# Changing a minibinder against a predicted ABC-type ATPase

The target is a predicted ABC-type ATPase from Thermomonosporaceae, possibly a single domain of it.

Target sequence: MSVLTVVVGPPCSGKTTYVQAHAQDGDIVIDLDLIAQALGSPVTHGHADAITRTAQAARRAAITTAIRQHHRGARVWIVECDPSRQRRAEYHRAGARFVPMQASRAELHRRAADRPPHWHTLIDQQLARQSPQTHDRDARTTRTGRW

Starting minibinder: GKKLTEEEEEEIDENFLEALMVVQKLAMKEVSIEQAEGALKNLESQLKKLEDDEENRELKTAIKAIIYALKKYIEKEKKQ

Predicted structure:
């Protein structure tokens, strides 16, 4: 049976690496950061606004079709940082399993040490939207996400 | 562009998804010039089938973005 997998987590949590380690030939992968890099972004995260908007348009156009292919038997991987409530509902209706990337606040900041300073802010903001009691041990999706 | 059947719309969407898979590999240089050129020709053909109206605007924007990425990659690789 095909599987729709949504890999979720803050920047530097290892989402792209996880997908690349588990996806097989023929799997459909949708990863905003890879699209942005193909459009000319010089960074792996935190792309310029114009590049991000363009990459998001491509990503939005692909997600519905990827879900349709999942229902037709394809294995599908979608990388999400913090999907909106509406997008999460769509994934749940399609039968997705969610893989939350787990890393402590300290580990995420360590992995981002050589990135621009705004990455540290993004990490802190996403962790604050998750349960404060679990942000160091559990990267579970938060109900306060936007989108 | 003509009014497309449901099957024709699905074919365009599936071809876009396939090209997007190619594009996501460009940053890792896991794509040959031949693969990039094939994807480019396919997307240019699909773009011509879509009318310029509000219904198609987001998809056409997405296709144009991927065409841009493919052309940039091909130009860069041919200058070497």
């Amino acid at each position: 049976m095909s599987v729709l997998t949504v890999v979720v987590g803050p920047p530097c949590s290892g989402k792209t690496t996880y997908v690349q380690a588990h996806a097989q030939d023929g799997d459909i992968v949708i990863d905003l950061d890879l699209i942005a890099q193909a459009l000319g972004s010089p960074v792996t995260h935190g792309h310029a606004d114009a590049i991000t908007r363009t990459a998001q348009a491509a990503r939005r156009a692909a997600i519905t079709t990827a879900i349709r292919q999942h229902h037709r038997g394809a294995r599908v991987w979608i990388v999400e940082c913090d999907p909106s409530r509406q997008r999460r509902a769509e994934y749940h209706r399609a039968g997705a399993r969610f893989v939350p990337m787990q890393a402590s606040r300290a580990e995420l900041h360590r992995r981002a040490a050589d990135r621009p300073p705004h990455w540290h802010t993004l990490i802190d903001q996403q962790l604050a939207r998750q349960s404060p009691q679990t942000h160091d041990r559990d990267a579970r999706t938060t109900r306060t996400g936007r989108w | 562009g003509k009014k497309l059947t449901e099957e024709e719309e699905e074919e365009i969407d599936e071809n876009f998804l396939e090209a997007l898979m190619v594009v996501q590999k460009l940053a890792m240089k896991e794509v040959s010039i031949e693969q990039a050129e094939g994807a480019l020709k396919n997307l240019e053909s699909q773009l011509k089938k879509l009318e310029d109206d509000e219904e198609n605007r987001e998809l056409k924007t997405a296709i144009k973005a991927i065409i841009y990425a493919l052309k940039k990659y091909i130009e860069k690789e041919k200058k070497q």

All structures here were computed, and every verdict on binding comes from assessing those models rather than from measurement.

## 1. Candidate E10->R, L20->H

Together, E10->R and L20->H ranked worse than the starting design. Both sit in the binder's first helix. E10 had formed a salt bridge with target R72, where arginine now brought two positive charges together. H20 kept leucine's contact with target I35 and added I30 and A62, but put a polar ring among nonpolar groups. Either change could have been responsible.

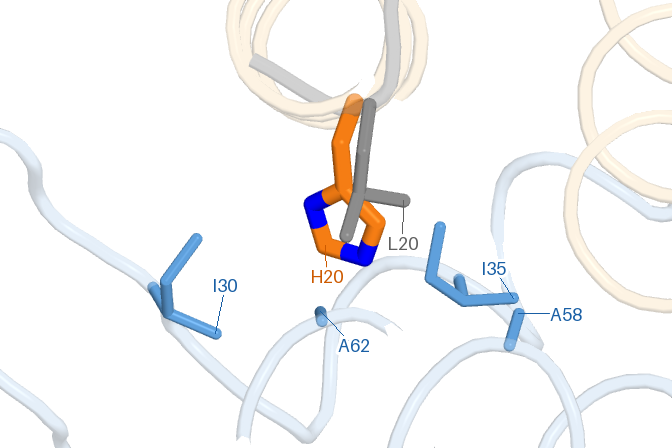
L20->H beside target I30, I35, A58 and A62, with the old side chain in gray, the new one in orange and target residues in blue. Only one of the repeated predictions is pictured each time, with dashes for its possible hydrogen bonds; some don't hold up in repeat predictions, and the text doesn't count them.

## 2. Candidate L20->Q

On its own, L20->Q was predicted to diminish binding sharply. Glutamine still lay against target I35, as leucine had, so the contact survived while its chemistry changed. An amide is costly to withdraw from water without hydrogen-bond partners, which suggests that this spot favors a hydrophobic side chain.

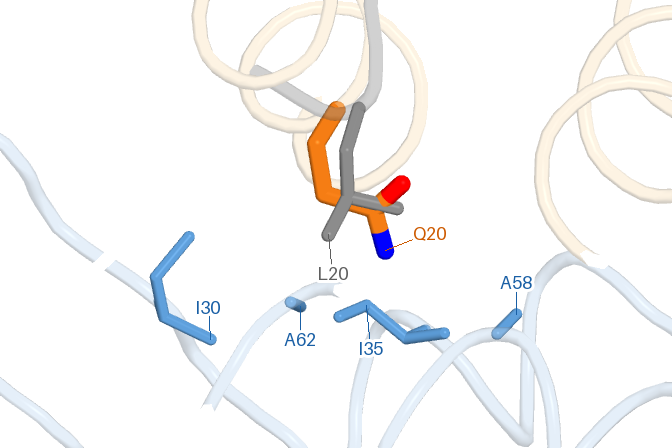
L20->Q with target I30, I35, A58 and A62.

## 3. Candidate L17->S

The modelled interface deteriorated greatly with L17->S. From the first helix, leucine had spanned target I28, on a strand, and T65, on a helix. Serine retained only I28. Its short, polar side chain probably left the space between those elements poorly filled.

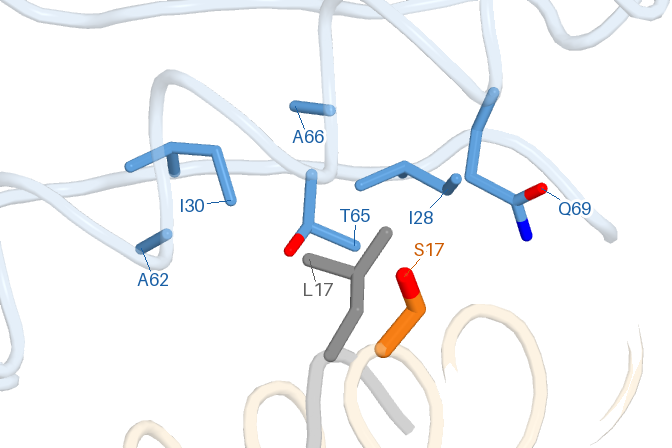
L17->S among target I28, I30, A62, T65, A66 and Q69.

## 4. Candidate D13->T, Y68->W, A69->D

Combining D13->T, Y68->W and A69->D gave a candidate that ranked far worse, and it could not be placed reliably on the target. D13 had rested against target T65. In the binder's third helix, Y68 had grazed target L39 and A69 had met target A38. A charge facing that alanine could be unfavorable, but the three effects could not be separated.

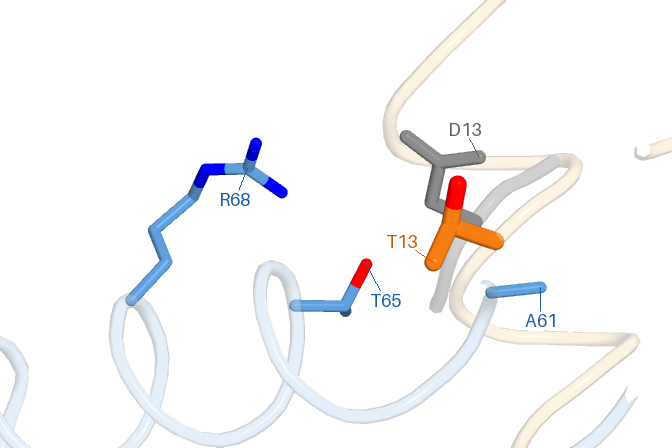
D13->T near target A61, T65 and R68, with the candidate superimposed on the earlier design's pose.

## 5. Candidate Q24->H

Q24->H was expected to be a much weaker binder. Q24, in the first helix, had hydrogen-bonded to the backbone of target V29 and D31 while lying against L34 and I35. Histidine kept all of this and added contact with V29, I30 and D31, so the contacts did not explain the loss. A rigid ring may meet the backbone less comfortably than a flexible amide.

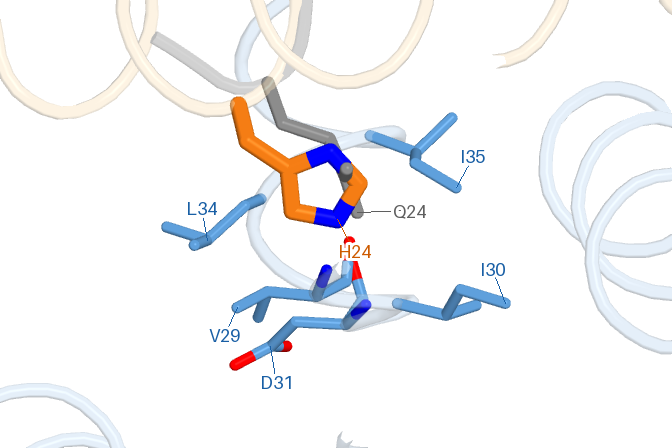
Q24->H beside target V29, I30, D31, L34 and I35.

## 6. Candidate L20->F, E58->R

The pair L20->F and E58->R was predicted to destabilize the complex. Phenylalanine extended position 20's reach from target I35 to I30 and A62, although binder Q24 lost touch with I35. In the third helix, R58 replaced a salt bridge to target R60 with a likely repulsion. That reversal may have masked a tolerable phenylalanine, but neither change was tested alone.

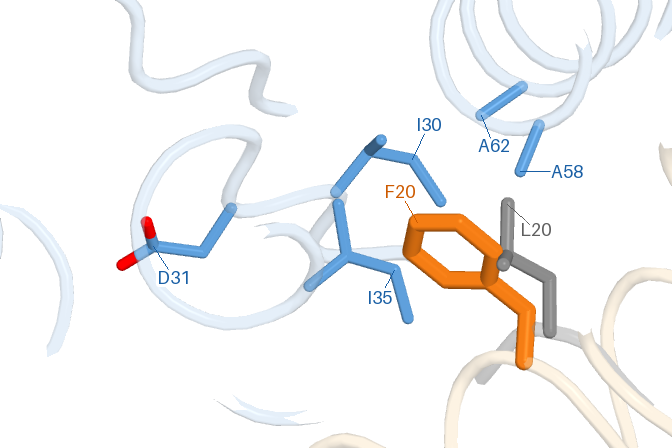
L20->F with target I30, D31, I35, A58 and A62.

## 7. Candidate L17->F

L17->F ranked far worse. Leucine had fitted against target I28 and T65, whereas phenylalanine left the binding arrangement uncertain. Since serine had also fared badly, size and shape seemed to matter here as well as hydrophobicity.

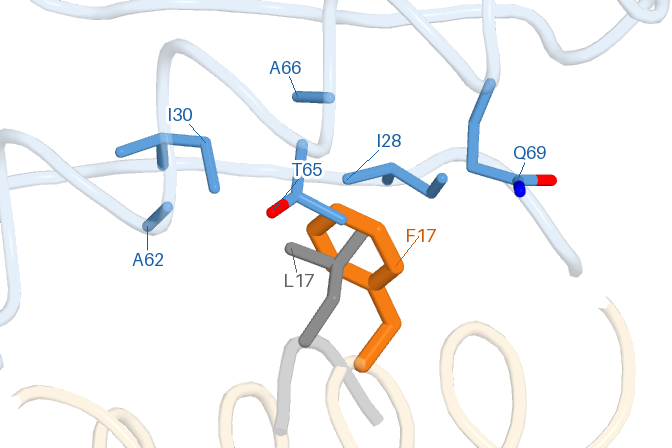
L17->F among target I28, I30, A62, T65, A66 and Q69.

## 8. Candidate Q24->M

With Q24->M, predicted binding fell steeply. Methionine lay along target V29, I30, D31, L34 and I35, but could not reproduce glutamine's hydrogen bonds to the backbone of V29 and D31. Covering those polar groups without pairing them was a plausible cost. Given the histidine result, the site seemed to need both hydrogen bonding and glutamine's shape.

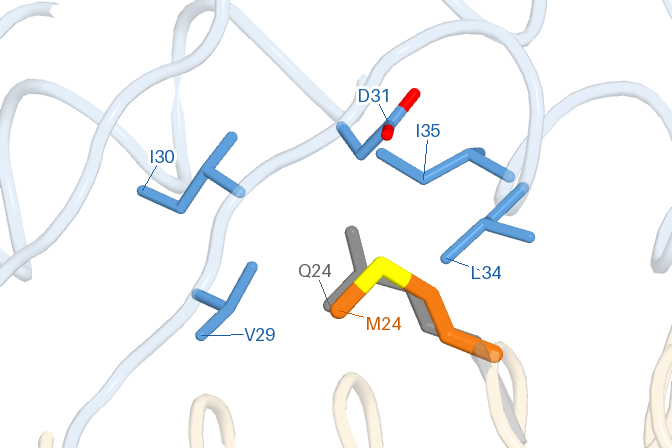
Q24->M beside target V29, I30, D31, L34 and I35.

## 9. Candidate E14->Q

E14->Q was predicted to boost binding and became the working design. This first-helix position kept its hydrogen bond to target Q69, and binder E10 gained one to the same residue. Glutamine has nearly the shape of glutamate but is neutral and can donate as well as accept hydrogen bonds. That may suit an amide partner, while easing repulsion along an acidic stretch of the binder.

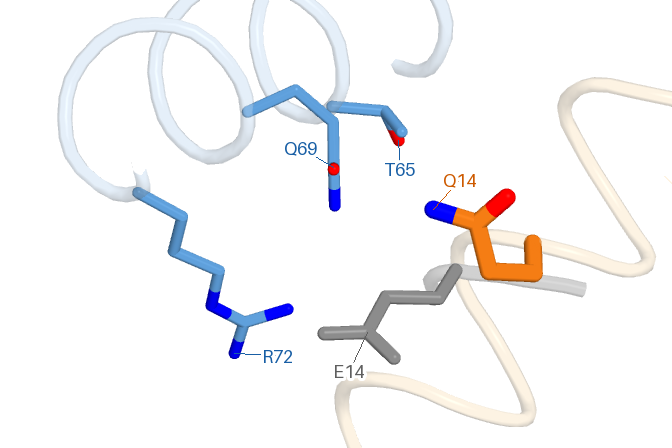
E14->Q with target T65, Q69 and R72.

## 10. Candidate D13->E

Lengthening an acid with D13->E ranked worse. In the working design, D13 lay against target T65 and R68, formed salt bridges with R68 and R72, and hydrogen-bonded to Q69. Glutamate did the same, but binder E10 and Q14 lost their hydrogen bonds to Q69, and E10 lost its salt bridge to R72. The longer side chain apparently disturbed these particular neighbors.

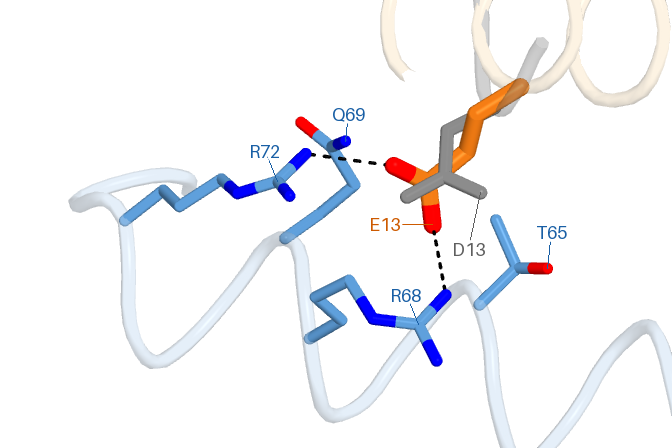
D13->E with target T65, R68, Q69 and R72.

## 11. Candidate E9->D, L17->V, M21->F

The changes E9->D, L17->V and M21->F were predicted to destabilize the complex severely, and no dependable arrangement emerged. Along the first helix, E9 had paired with target R68 and R72, L17 had contacted I28, T65 and Q69, and M21 had brushed V29 and I30. Valine is shorter than leucine and less suited to helices, making it a suspect, though an unproven one.

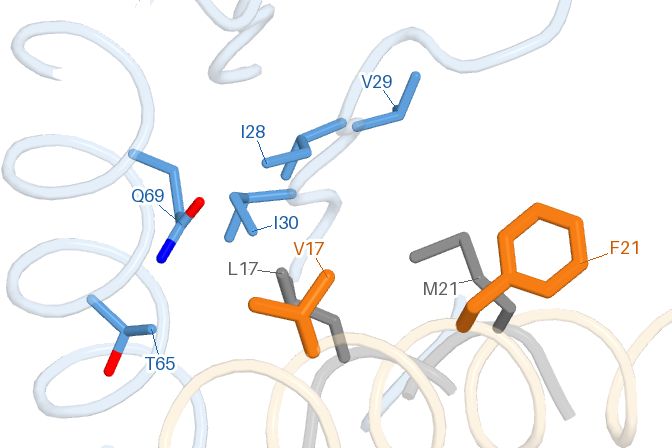
L17->V and M21->F near target I28, V29, I30, T65 and Q69.

## 12. Candidate E9->Y, Q24->G

A much weaker binder was expected from E9->Y with Q24->G, whose position on the target was unresolved. Tyrosine removed the charge that had paired with target R68 and R72. Glycine removed the amide that had bonded to the backbone of target V29 and D31, and could also loosen the helix. Earlier results at position 24 made glycine the likelier cause.

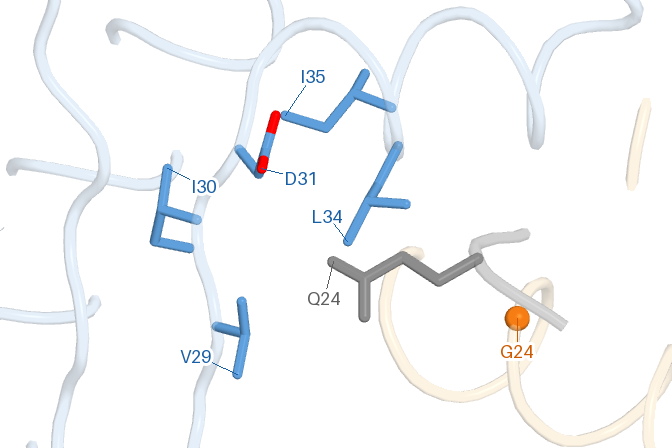
Q24->G beside target V29, I30, D31, L34 and I35.

## 13. Candidate L17->Y, M28->P

Under L17->Y and M28->P, the modelled interface deteriorated badly. Tyrosine kept target I28 and Q69 but lost T65, and binder E10 and Q14 no longer hydrogen-bonded to Q69. Farther along the first helix, proline gave up methionine's contact with target L34. An oversized ring and a helix-disrupting proline could each have contributed.

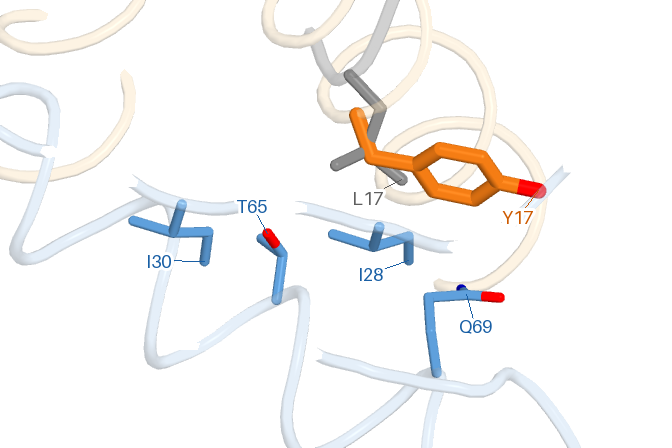
L17->Y among target I28, I30, T65 and Q69.

## 14. Candidate Q14->N, F16->I

Q14->N together with F16->I ranked far worse. The shorter asparagine only skimmed target Q69, losing glutamine's hydrogen bond. F16, also in the first helix, had covered target A61 and T65, whereas isoleucine scarcely reached T65. Binder E10 and D13 lost polar contacts too. Both replacements seemed to lack the necessary reach.

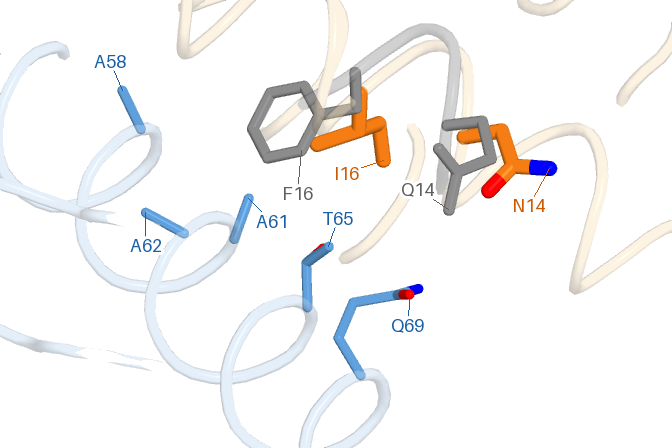
F16->I and Q14->N with target A58, A61, A62, T65 and Q69.

## 15. Candidate M28->L, I66->Q

M28->L and I66->Q were predicted to stabilize the complex, and both entered the working design. Leucine preserved methionine's contact with target L34, perhaps at a lower cost in flexibility. In the third helix, Q66 remained as marginal to target L39 as isoleucine had been. Binder L26 gained contact with target A38, while E10 lost its polar bonds. The contacts did not clearly explain the gain or assign it to either change.

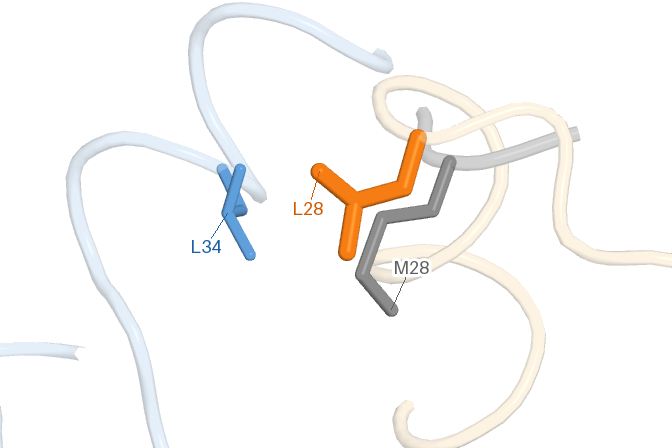
M28->L beside target L34.

## 16. Candidate E10->Y, F16->L

Predicted binding diminished greatly with E10->Y and F16->L. Tyrosine lay against target R72, as glutamate had. Leucine, however, lost phenylalanine's contact with target A61 and made only glancing contact with T65. Binder D13 and E58 also lost contacts. The echo of F16->I suggested that this surface needs a broad ring, although both replacements came with another change.

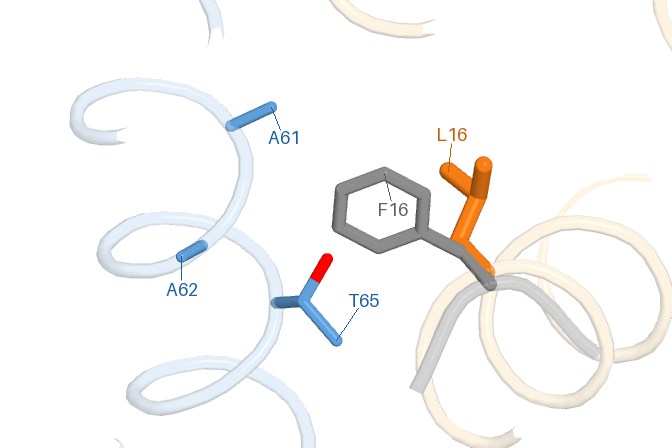
F16->L with target A61, A62 and T65.

## 17. Candidate E9->F, E10->N, D13->E

The modelled interface improved with E9->F, E10->N and D13->E, and all three were carried forward. F9 gave up the salt bridges to target R68 and R72, remaining only lightly against R68. N10 kept its contact with R72 and added hydrogen bonds to Q69 and R72. E13 retained T65 and the salt bridges to both arginines, and now also lay along R68. Binder L20 gained target I30, and M21 gained I28 and V29.

D13->E had ranked worse alone in an earlier working design. Removing the neighboring acids may have let the longer glutamate serve the arginines without competition, but no single change could be credited.

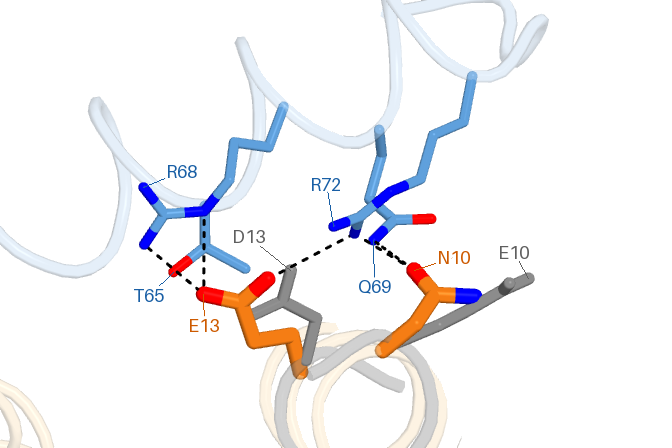
D13->E and E10->N with target T65, R68, Q69 and R72.

## 18. Candidate A27->P, K72->R

Introducing A27->P and K72->R gave a worse ranking. In the first helix, A27 had nestled against target L34 and Q37, while proline shifted to Q37 and A38. Binder L20 also lost target I30. Position 72, in the third helix, went from no consistent contact to fleeting ones with target A38, L39 and G40. Proline may have distorted the helix near Q24, though its effect was not isolated.

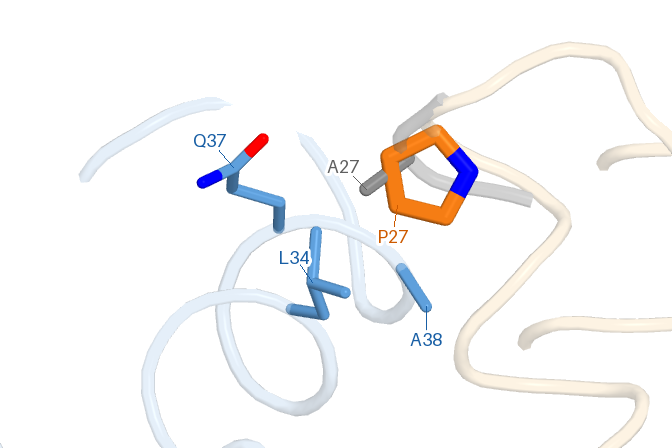
A27->P beside target L34, Q37 and A38.

## 19. Candidate N10->A, L20->V, A62->L

N10->A, L20->V and A62->L together were expected to make a far weaker binder, with no trustworthy placement on the target. Alanine removed the amide that had bonded to target Q69 and R72. Valine shortened a side chain that had reached target I30, I35 and A62. The binder's own A62, in the third helix, had sat against target A58, where leucine may have been too bulky. Any of these could have mattered.

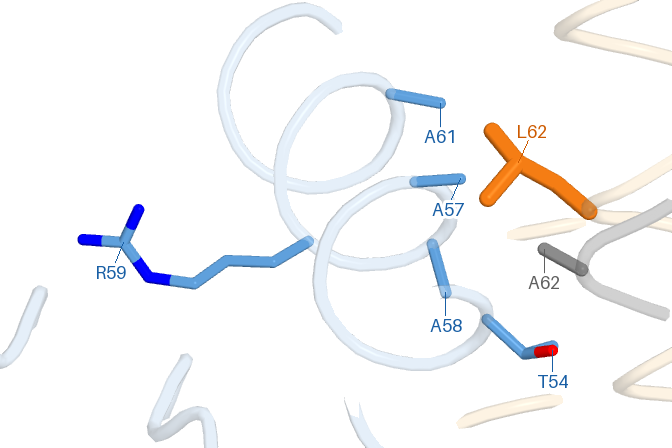
Binder change A62->L near target T54, A57, A58, R59 and A61.

## 20. The resulting design

Candidate 17 was the best overall, carrying E9->F, E10->N, D13->E, E14->Q, M28->L and I66->Q. It ranked far better than the starting design, and its interface was predicted with confidence.

Final sequence: GKKLTEEEFNEIEQNFLEALMVVQKLALKEVSIEQAEGALKNLESQLKKLEDDEENRELKTAIKAQIYALKKYIEKEKKQ

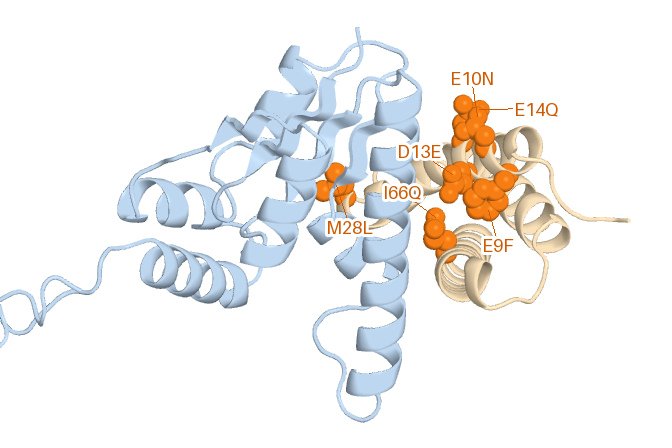
The whole final complex, with the target in pale blue, the binder in pale orange and side chains that differ from the start as orange spheres.

## 21. What this target wants from a binder

The predictions favored a hydrophobic center on the binder's first helix: leucine at 17 against target I28 and T65, leucine at 20 against I30, I35 and A62, and probably an aromatic ring at 16 over A61 and T65. Beside it, they favored glutamine at 24, bonded to the backbone of target V29 and D31. Binder M21, A27 and L28 extended the nonpolar contact.

Near target R68, Q69 and R72, the preferred combination was an acid at 13 with neutral amides at 10 and 14, while the acid at 9 proved dispensable in that setting. The third helix contributed E58 beside target R60, T61 against A57, and small alanines at 62 and 65 against target A58 and L39.

The models argued most directly against shrinking or enlarging L17, making L20 polar, or replacing Q24. Evidence from combined changes also discouraged positive charges facing the target's arginines, prolines in the first helix, and shorter side chains at 14 and 16.